The target is the phosphomevalonate dehydratase small subunit-like domain-containing protein from bacteria.

Target sequence: MAETSWQARGVVRGVADGAALVSQTALSFLGDLDIRSGRVVGRSSDLCGECVAGRVLVLPASRGSAGAWRFLYQLKMHDTHPAALILREMPDPSVTQGAILAEVPVVVAPEGTFWTNMRGGDILRVDGSSGRIERCQR

Starting binder: METLKEFLERVLKTESFKELLRQYIEKGEPKLAYKMFKEQVEFIKEEQGKLSEKDVKELLKKYIKLAKKLEKE

The predicted pose of the binder on its target:
Amino acid sequence: MAETSWQARGVVRGVADGAALVSQTALSFLGDLDIRSGRVVGRSSDLCGECVAGRVLVLPASRGSAGAWRFLYQLKMHDTHPAALILREMPDPSVTQGAILAEVPVVVAPEGTFWTNMRGGDILRVDGSSGRIERCQR
Amino acid sequence: METLKEFLERVLKTESFKELLRQYIEKGEPKLAYKMFKEQVEFIKEEQGKLSEKDVKELLKKYIKLAKKLEKE
């Protein structure tokens, strides 16, 4: 049976699910996103043109910026925020602060089978309290 | 319906927020943590308009009480 469950480190509590949006590059909440639409507008991002609203973002990192919390909060206010974040590295504190305010669960998945098994579009459930990531059936 | 003040009070009670604050304290950066929280509350007040100056003062007082409690741990 293919692996459908992985253990990560919980960073921001909460439970959410959504279709995975997988990036091979870091995403900057400061400059890559249009707040009103949730669309990735950063031209250097491999997600350019995709919409993050309601998605489980799977990123190697979230790039540091002191202002990231403002953008995450504003995405929430426009209801264009992602459902959850799965990161390979610990986020900068500003991203954590923004995720808390936006009520977006965040986990950090270590190197391992999650990253080799991850496919865009899979429905994932993220539990930021337990650190559990589950692939759900469609 | 949860007011903006009630929401921010709930944020201060979450374990995610407490853990973040512990990390700032552990790094010797409690002044930076306070400055950031104050900036967040003031930004939210400006954006939403439903948080009075009195509400801001009360939220900051609750933050300081929490930070002092965590510093003793």

The structures and binding effects described here, however plausible, are computed predictions and have not been measured.

The first step makes four mutations in the binder: L4R, E15V, M36S and F43W. Originally, L4 grazes the target's Y73, E15 rests on its R13, M36 on its Q97, and F43 against its W69, R70 and Q74. The binder bearing these mutations is predicted to stick about as well as the starting design, which remains the incumbent, or best so far. R4 hydrogen-bonds to Y73 and reaches target M77, V15 stays on R13, S36 hydrogen-bonds to Q97, and the larger W43 adds Y73. New contacts need not add up to a predicted gain.

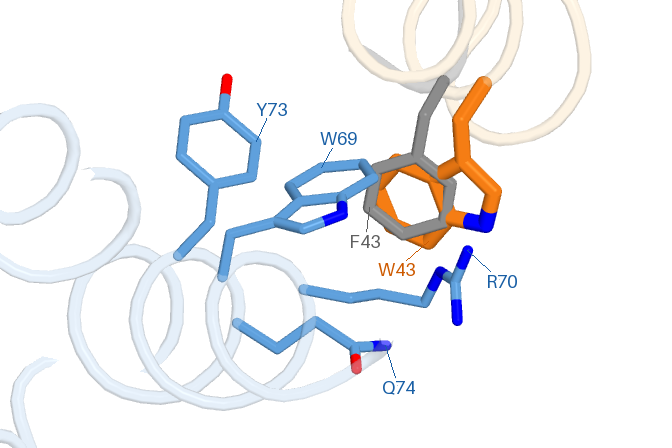
F43W beside target W69, R70, Y73 and Q74, with the old side chain gray, the new one orange and target residues blue. In every panel, a dashed line is a polar contact in that particular model; the text follows the consensus of the predictions, so the two can differ.

Step 2 combines L4M, L20F, Q40N and F43I. Besides L4 and F43, it alters L20, seated on the target's P93, T96 and Q97, and Q40, which touches target W69 and L101 and hydrogen-bonds to Q97. The change hurts predicted binding badly. The variant has no reliable placement on the target, perhaps because several central side chains change shape at once.

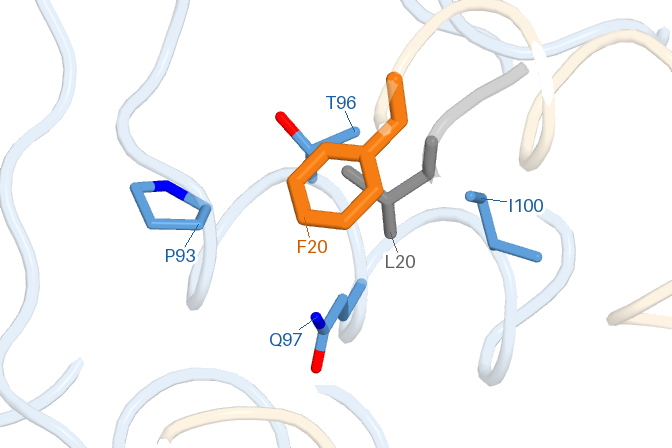
L20F with target P93, T96, Q97 and I100.

Step 3 tries R10A, E39A, E47D and Q48N. R10 forms a salt bridge with the target's E103 and Q48 a hydrogen bond with its Y73, while E39 and E47 only brush its W69 and Q74, respectively. These mutations make predicted binding much weaker, and the pose becomes uncertain. Alanine cannot form the salt bridge and asparagine may fall short of Y73, but the effects cannot be separated.

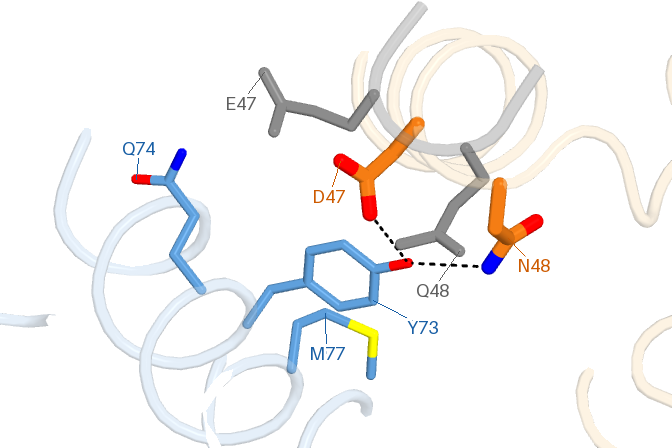
E47D and Q48N near target Y73, Q74 and M77.

Step 4 brings R10Q, F17H, E39S and E47H, revisiting three of those positions and adding F17, which skims the target's I100. When they are introduced into the incumbent, predicted binding declines. Q10 and H47 find no lasting partner, H17 and S39 make only glancing contacts, and binder E15 leaves target R13. The missing salt bridge is a likely contributor.

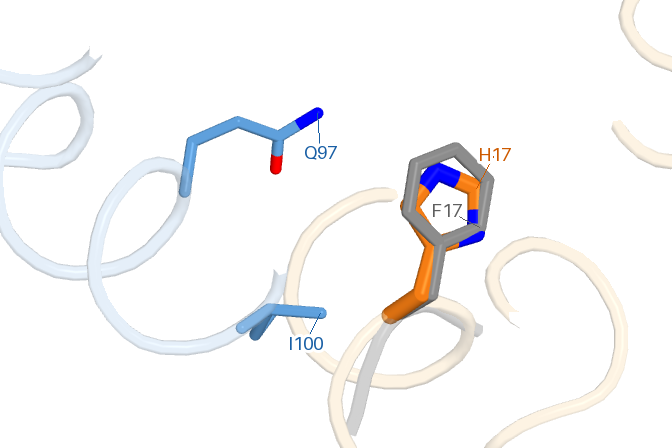
F17H near target Q97 and I100.

Step 5 consists of R10M, F17Y, Y24N and Q40H. Alongside the now familiar R10, F17 and Q40, it replaces Y24, which lightly touches the target's P93 and Q97. If these are applied, binding is expected to go down sharply. No dependable pose emerges; losing both a positive charge and the ring at 24 may be responsible.

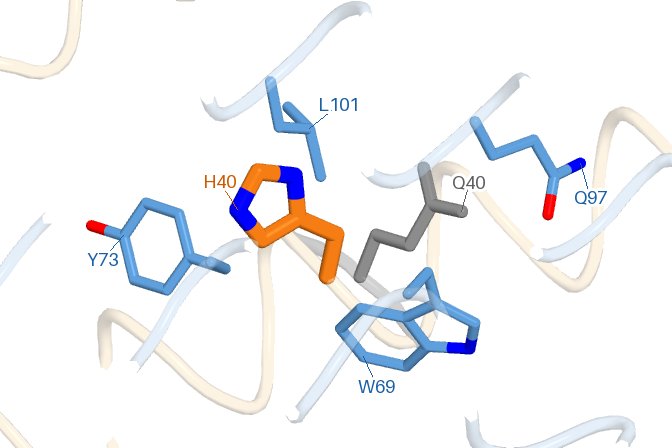
Q40H, overlaid on the incumbent's pose, with target W69, Y73, Q97 and L101.

Step 6 isolates L4M, in the first helix, where leucine just reaches the target's Y73. Here the prediction is that binding is down, and the binder's placement is in doubt. So faint an original contact does not explain the loss.

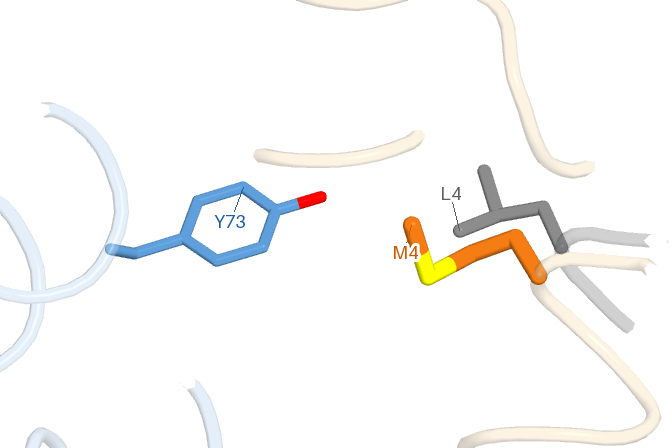
L4M near target Y73.

Step 7 is Y24I alone, replacing the second-helix tyrosine at the edge of the target's P93 and Q97. The binder bearing it is predicted to stick far worse than the incumbent, with no trustworthy pose. Flat aromatic rings often pair well with proline, and branched isoleucine may be a poor substitute there or within the binder's own fold.

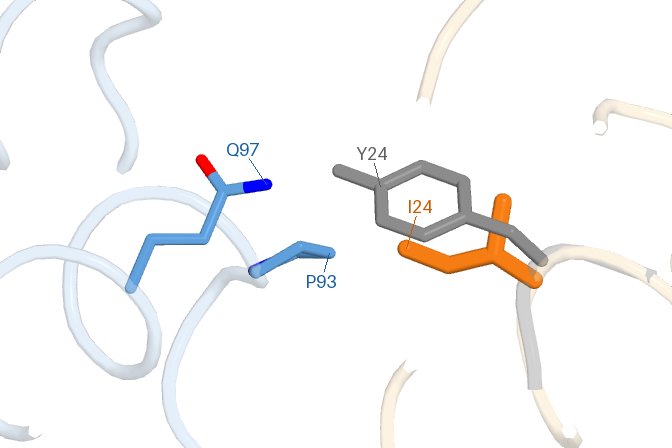
Y24I, overlaid on the incumbent's pose, with target P93 and Q97.

Step 8 applies only R10Y, at the arginine paired with the target's E103. The change greatly hurts predicted binding and leaves the docking unresolved. Tyrosine is large and can donate a hydrogen bond, but it is uncharged, which suggests that this glutamate needs a positive partner.

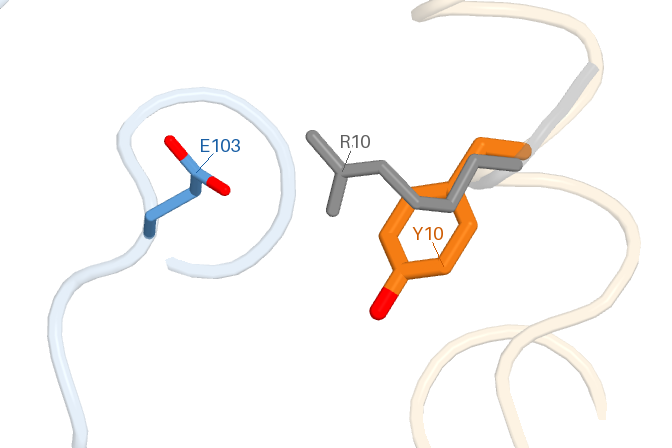
R10Y near target E103.

Step 9 tests Q40T, in the third helix, where glutamine meets the target's W69 and L101 and hydrogen-bonds to its Q97. Q40T makes predicted binding much stronger, and the variant becomes the incumbent. Threonine keeps all these interactions, and binder M36 now reaches W69 too. Its compact, less flexible side chain may fit more snugly, offering a methyl group to the nonpolar neighbors and a hydroxyl to Q97. Shortness alone may not suffice, since asparagine belonged to a losing combination.

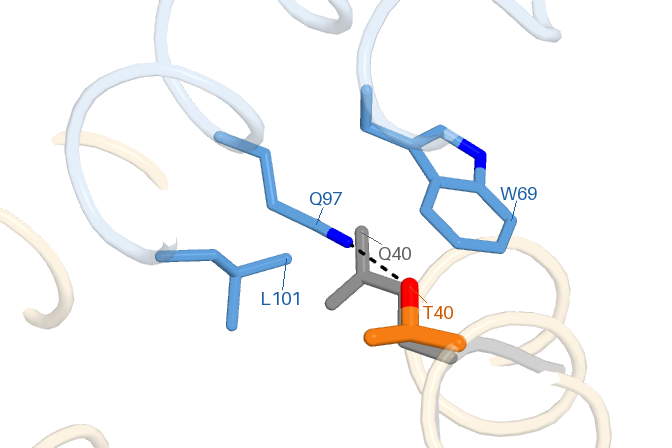
Q40T among target W69, Q97 and L101.

Step 10 adds R10F, E39D, F43L and Q48H. In this incumbent, R10 still pairs with the target's E103, E39 brushes its W69, F43 covers its W69, R70 and Q74, and Q48 only grazes its Y73 and M77. When the four are introduced, predicted binding declines steeply. The model cannot settle on a pose, plausibly because both the salt bridge and the broad ring at 43 are gone.

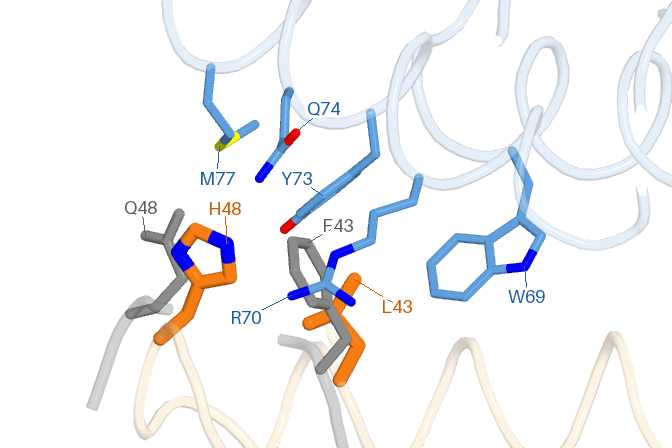
F43L and Q48H with target W69, R70, Y73, Q74 and M77.

Step 11 tries R10N, L20I, E39W and E47Y, altering the salt bridge, the leucine on the target's P93, T96 and Q97, and two peripheral glutamates. If these are applied, binding is expected to drop a long way. The pose is again unreliable. Losing R10 could be enough, so this says little about the other three mutations.

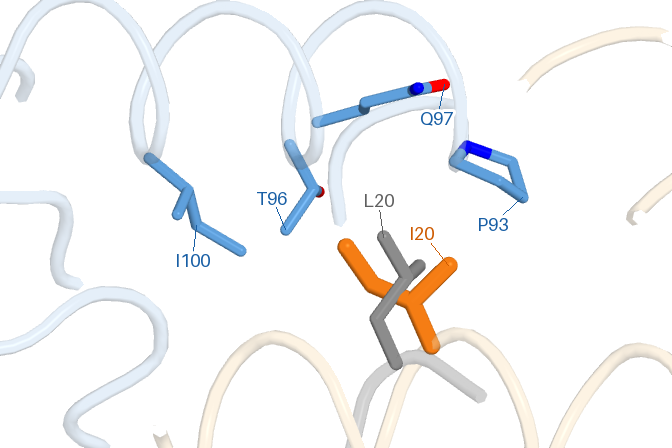
L20I with target P93, T96, Q97 and I100.

Step 12 combines Y24F, M36R, Q48R and Y63F. Y24 now rests on the target's P93, M36 touches its W69, S94 and Q97, Q48 grazes its Y73 and M77, and Y63 has no steady contact with it. The prediction is that binding is up, and all four join T40 in the incumbent. F24 keeps a ring on P93, and F63 stays off the interface. R36 lies against W69 and Q97 and hydrogen-bonds to the latter, while R48 hydrogen-bonds to Y73 and leans on M77. Arginine's long nonpolar stem and polar tip may suit these mixed surfaces, though no single mutation can be credited.

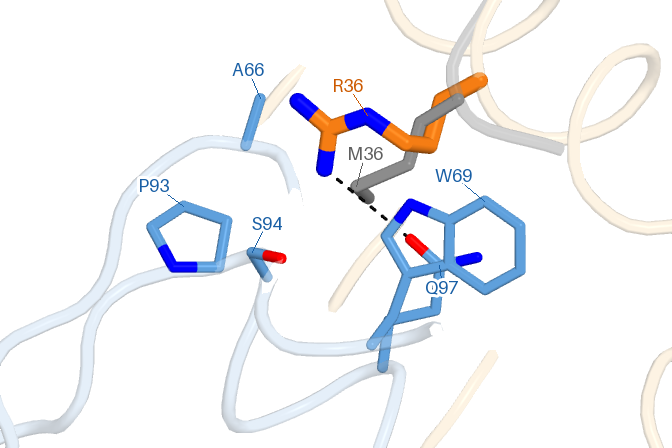
M36R near target A66, W69, P93, S94 and Q97.

Step 13 is L51M, at a binder loop residue with no lasting target contact. The binder bearing it is predicted to stick about as well as the incumbent, which is retained. Methionine also stays clear of the target, and binder E15 loses its contact with target R13 at no evident cost.

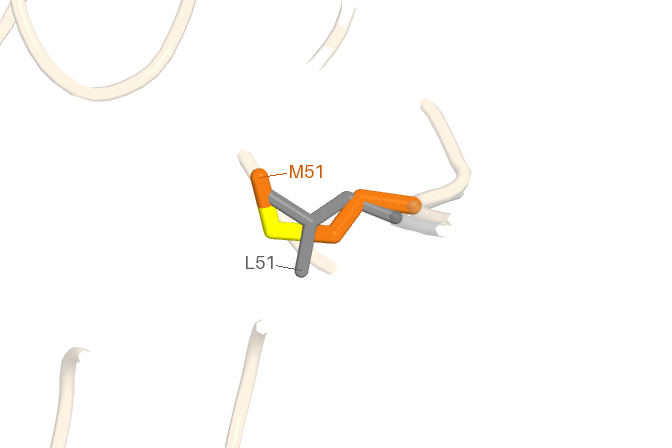
L51M, with no target residue close enough to draw.

Step 14 makes R48W, replacing the arginine that engages the target's Y73 and M77. The change severely hurts predicted binding, and no convincing pose remains. A rigid, bulky indole probably cannot copy arginine's flexible reach to Y73.

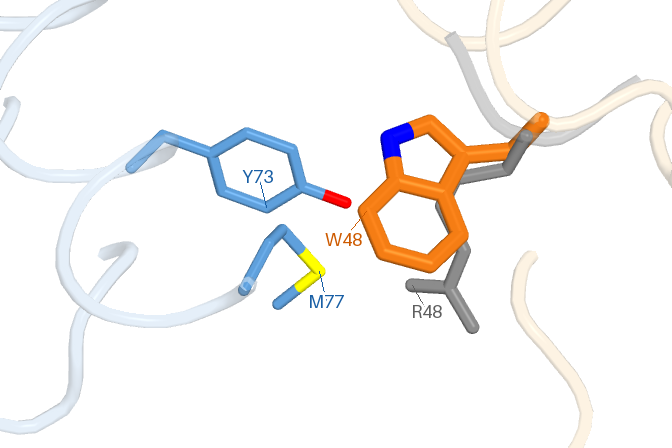
R48W, overlaid on the incumbent's pose, with target Y73 and M77.

Step 15 groups M1S, E19N, L32E and L51M, all at positions without a steady hold on the target. They make predicted binding stronger and are all carried forward. The new residues form no lasting contacts either, but binder V11 now meets target I100, and binder T14 replaces E15 against target R13. The effect seems indirect, perhaps a small shift in how the binder sits, and the contacts do not reveal which mutation causes it.

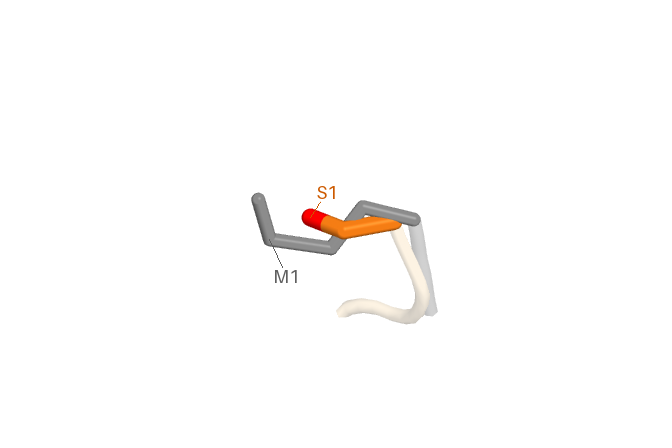
M1S, with no target residue close enough to draw.

Step 16 changes the third helix with R36I, F43M, I44V and R48V. At this point R36 only skims the target's S94 and Q97, F43 spans its W69, R70, Y73 and Q74, I44 sits on its Y73, and R48 holds its Y73 and M77. When these are introduced, predicted binding declines heavily, with no credible placement. The smaller side chains probably leave Y73 poorly covered, and valine cannot supply the hydrogen bond.

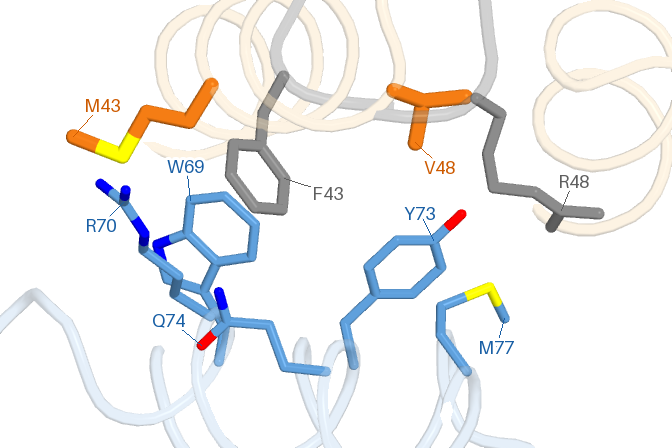
F43M and R48V with target W69, R70, Y73, Q74 and M77.

Step 17 applies F17L, F24L, E39N and R48E. F17 and E39 lightly touch the target's I100 and W69, respectively, F24 rests on its P93, and R48 engages its Y73 and M77. With these mutations, binding is expected to go far down. Much looks preserved: L17 and N39 keep the light contacts, L24 stays on P93, E48 hydrogen-bonds to Y73, and binder R36 even regains its bond to target Q97. However, position 48 loses M77, binder F43 loses Y73, and binder V11 loses I100. Hydrogen bonds apparently do not make up for thinner nonpolar contact, though the charge reversal or the lost rings may also matter.

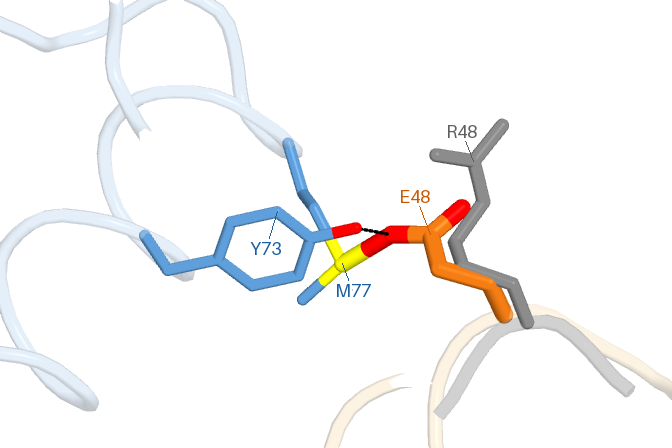
R48E near target Y73 and M77.

Step 18 is L20A, at the second-helix leucine lying on the target's P93, T96 and Q97. The prediction is that binding is sharply down, and the pose cannot be trusted. A lone methyl group likely leaves a gap that leucine filled.

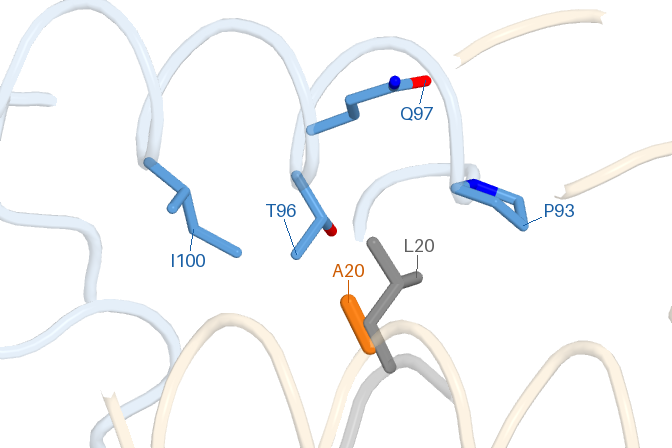
L20A with target P93, T96, Q97 and I100.

The best design overall comes from step 15 and carries M1S, E19N, Y24F, L32E, M36R, Q40T, Q48R, L51M and Y63F. It is predicted to bind far better than the starting design, with a confidently modelled interface.

Final binder: SETLKEFLERVLKTESFKNLLRQFIEKGEPKEAYKRFKETVEFIKEERGKMSEKDVKELLKKFIKLAKKLEKE

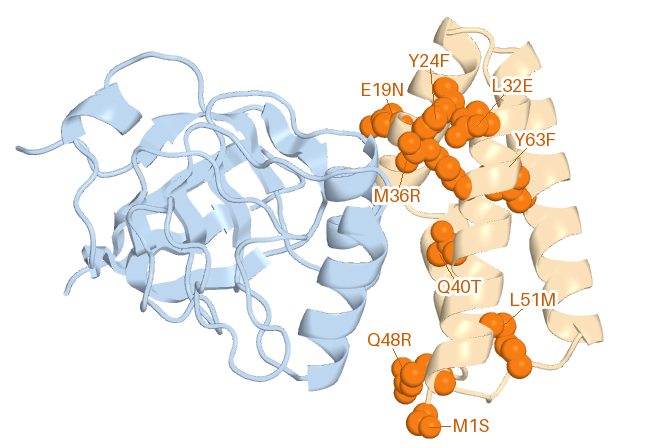
The final complex, with the target pale blue, the binder pale orange and side chains that differ from the start as orange spheres.

The predictions favor a binder that covers two helical patches of the target and holds the neighboring loops. On the patch from P93 to L101, they favor leucine at binder position 20 and an aromatic ring at 24, with F7 on target L101 and V11 and S16 on target I100. Threonine at 40, the only mutation to give a predicted gain alone, links the patches by touching target W69 and L101 while hydrogen-bonding to Q97. On the patch from W69 to M77, they favor an aromatic residue at 43, isoleucine at 44 and a long, flexible hydrogen-bond donor such as arginine at 48. At the loops, binder R10 pairs with target E103, and binder S16 hydrogen-bonds to the backbone of target R13.

The predictions most clearly disfavor removing the charge at 10, shrinking 20 to alanine, replacing the ring at 24 with isoleucine and putting tryptophan at 48; methionine at 4 carries a smaller penalty. The preferences at 43 and 44 are less certain, because those positions change only alongside others.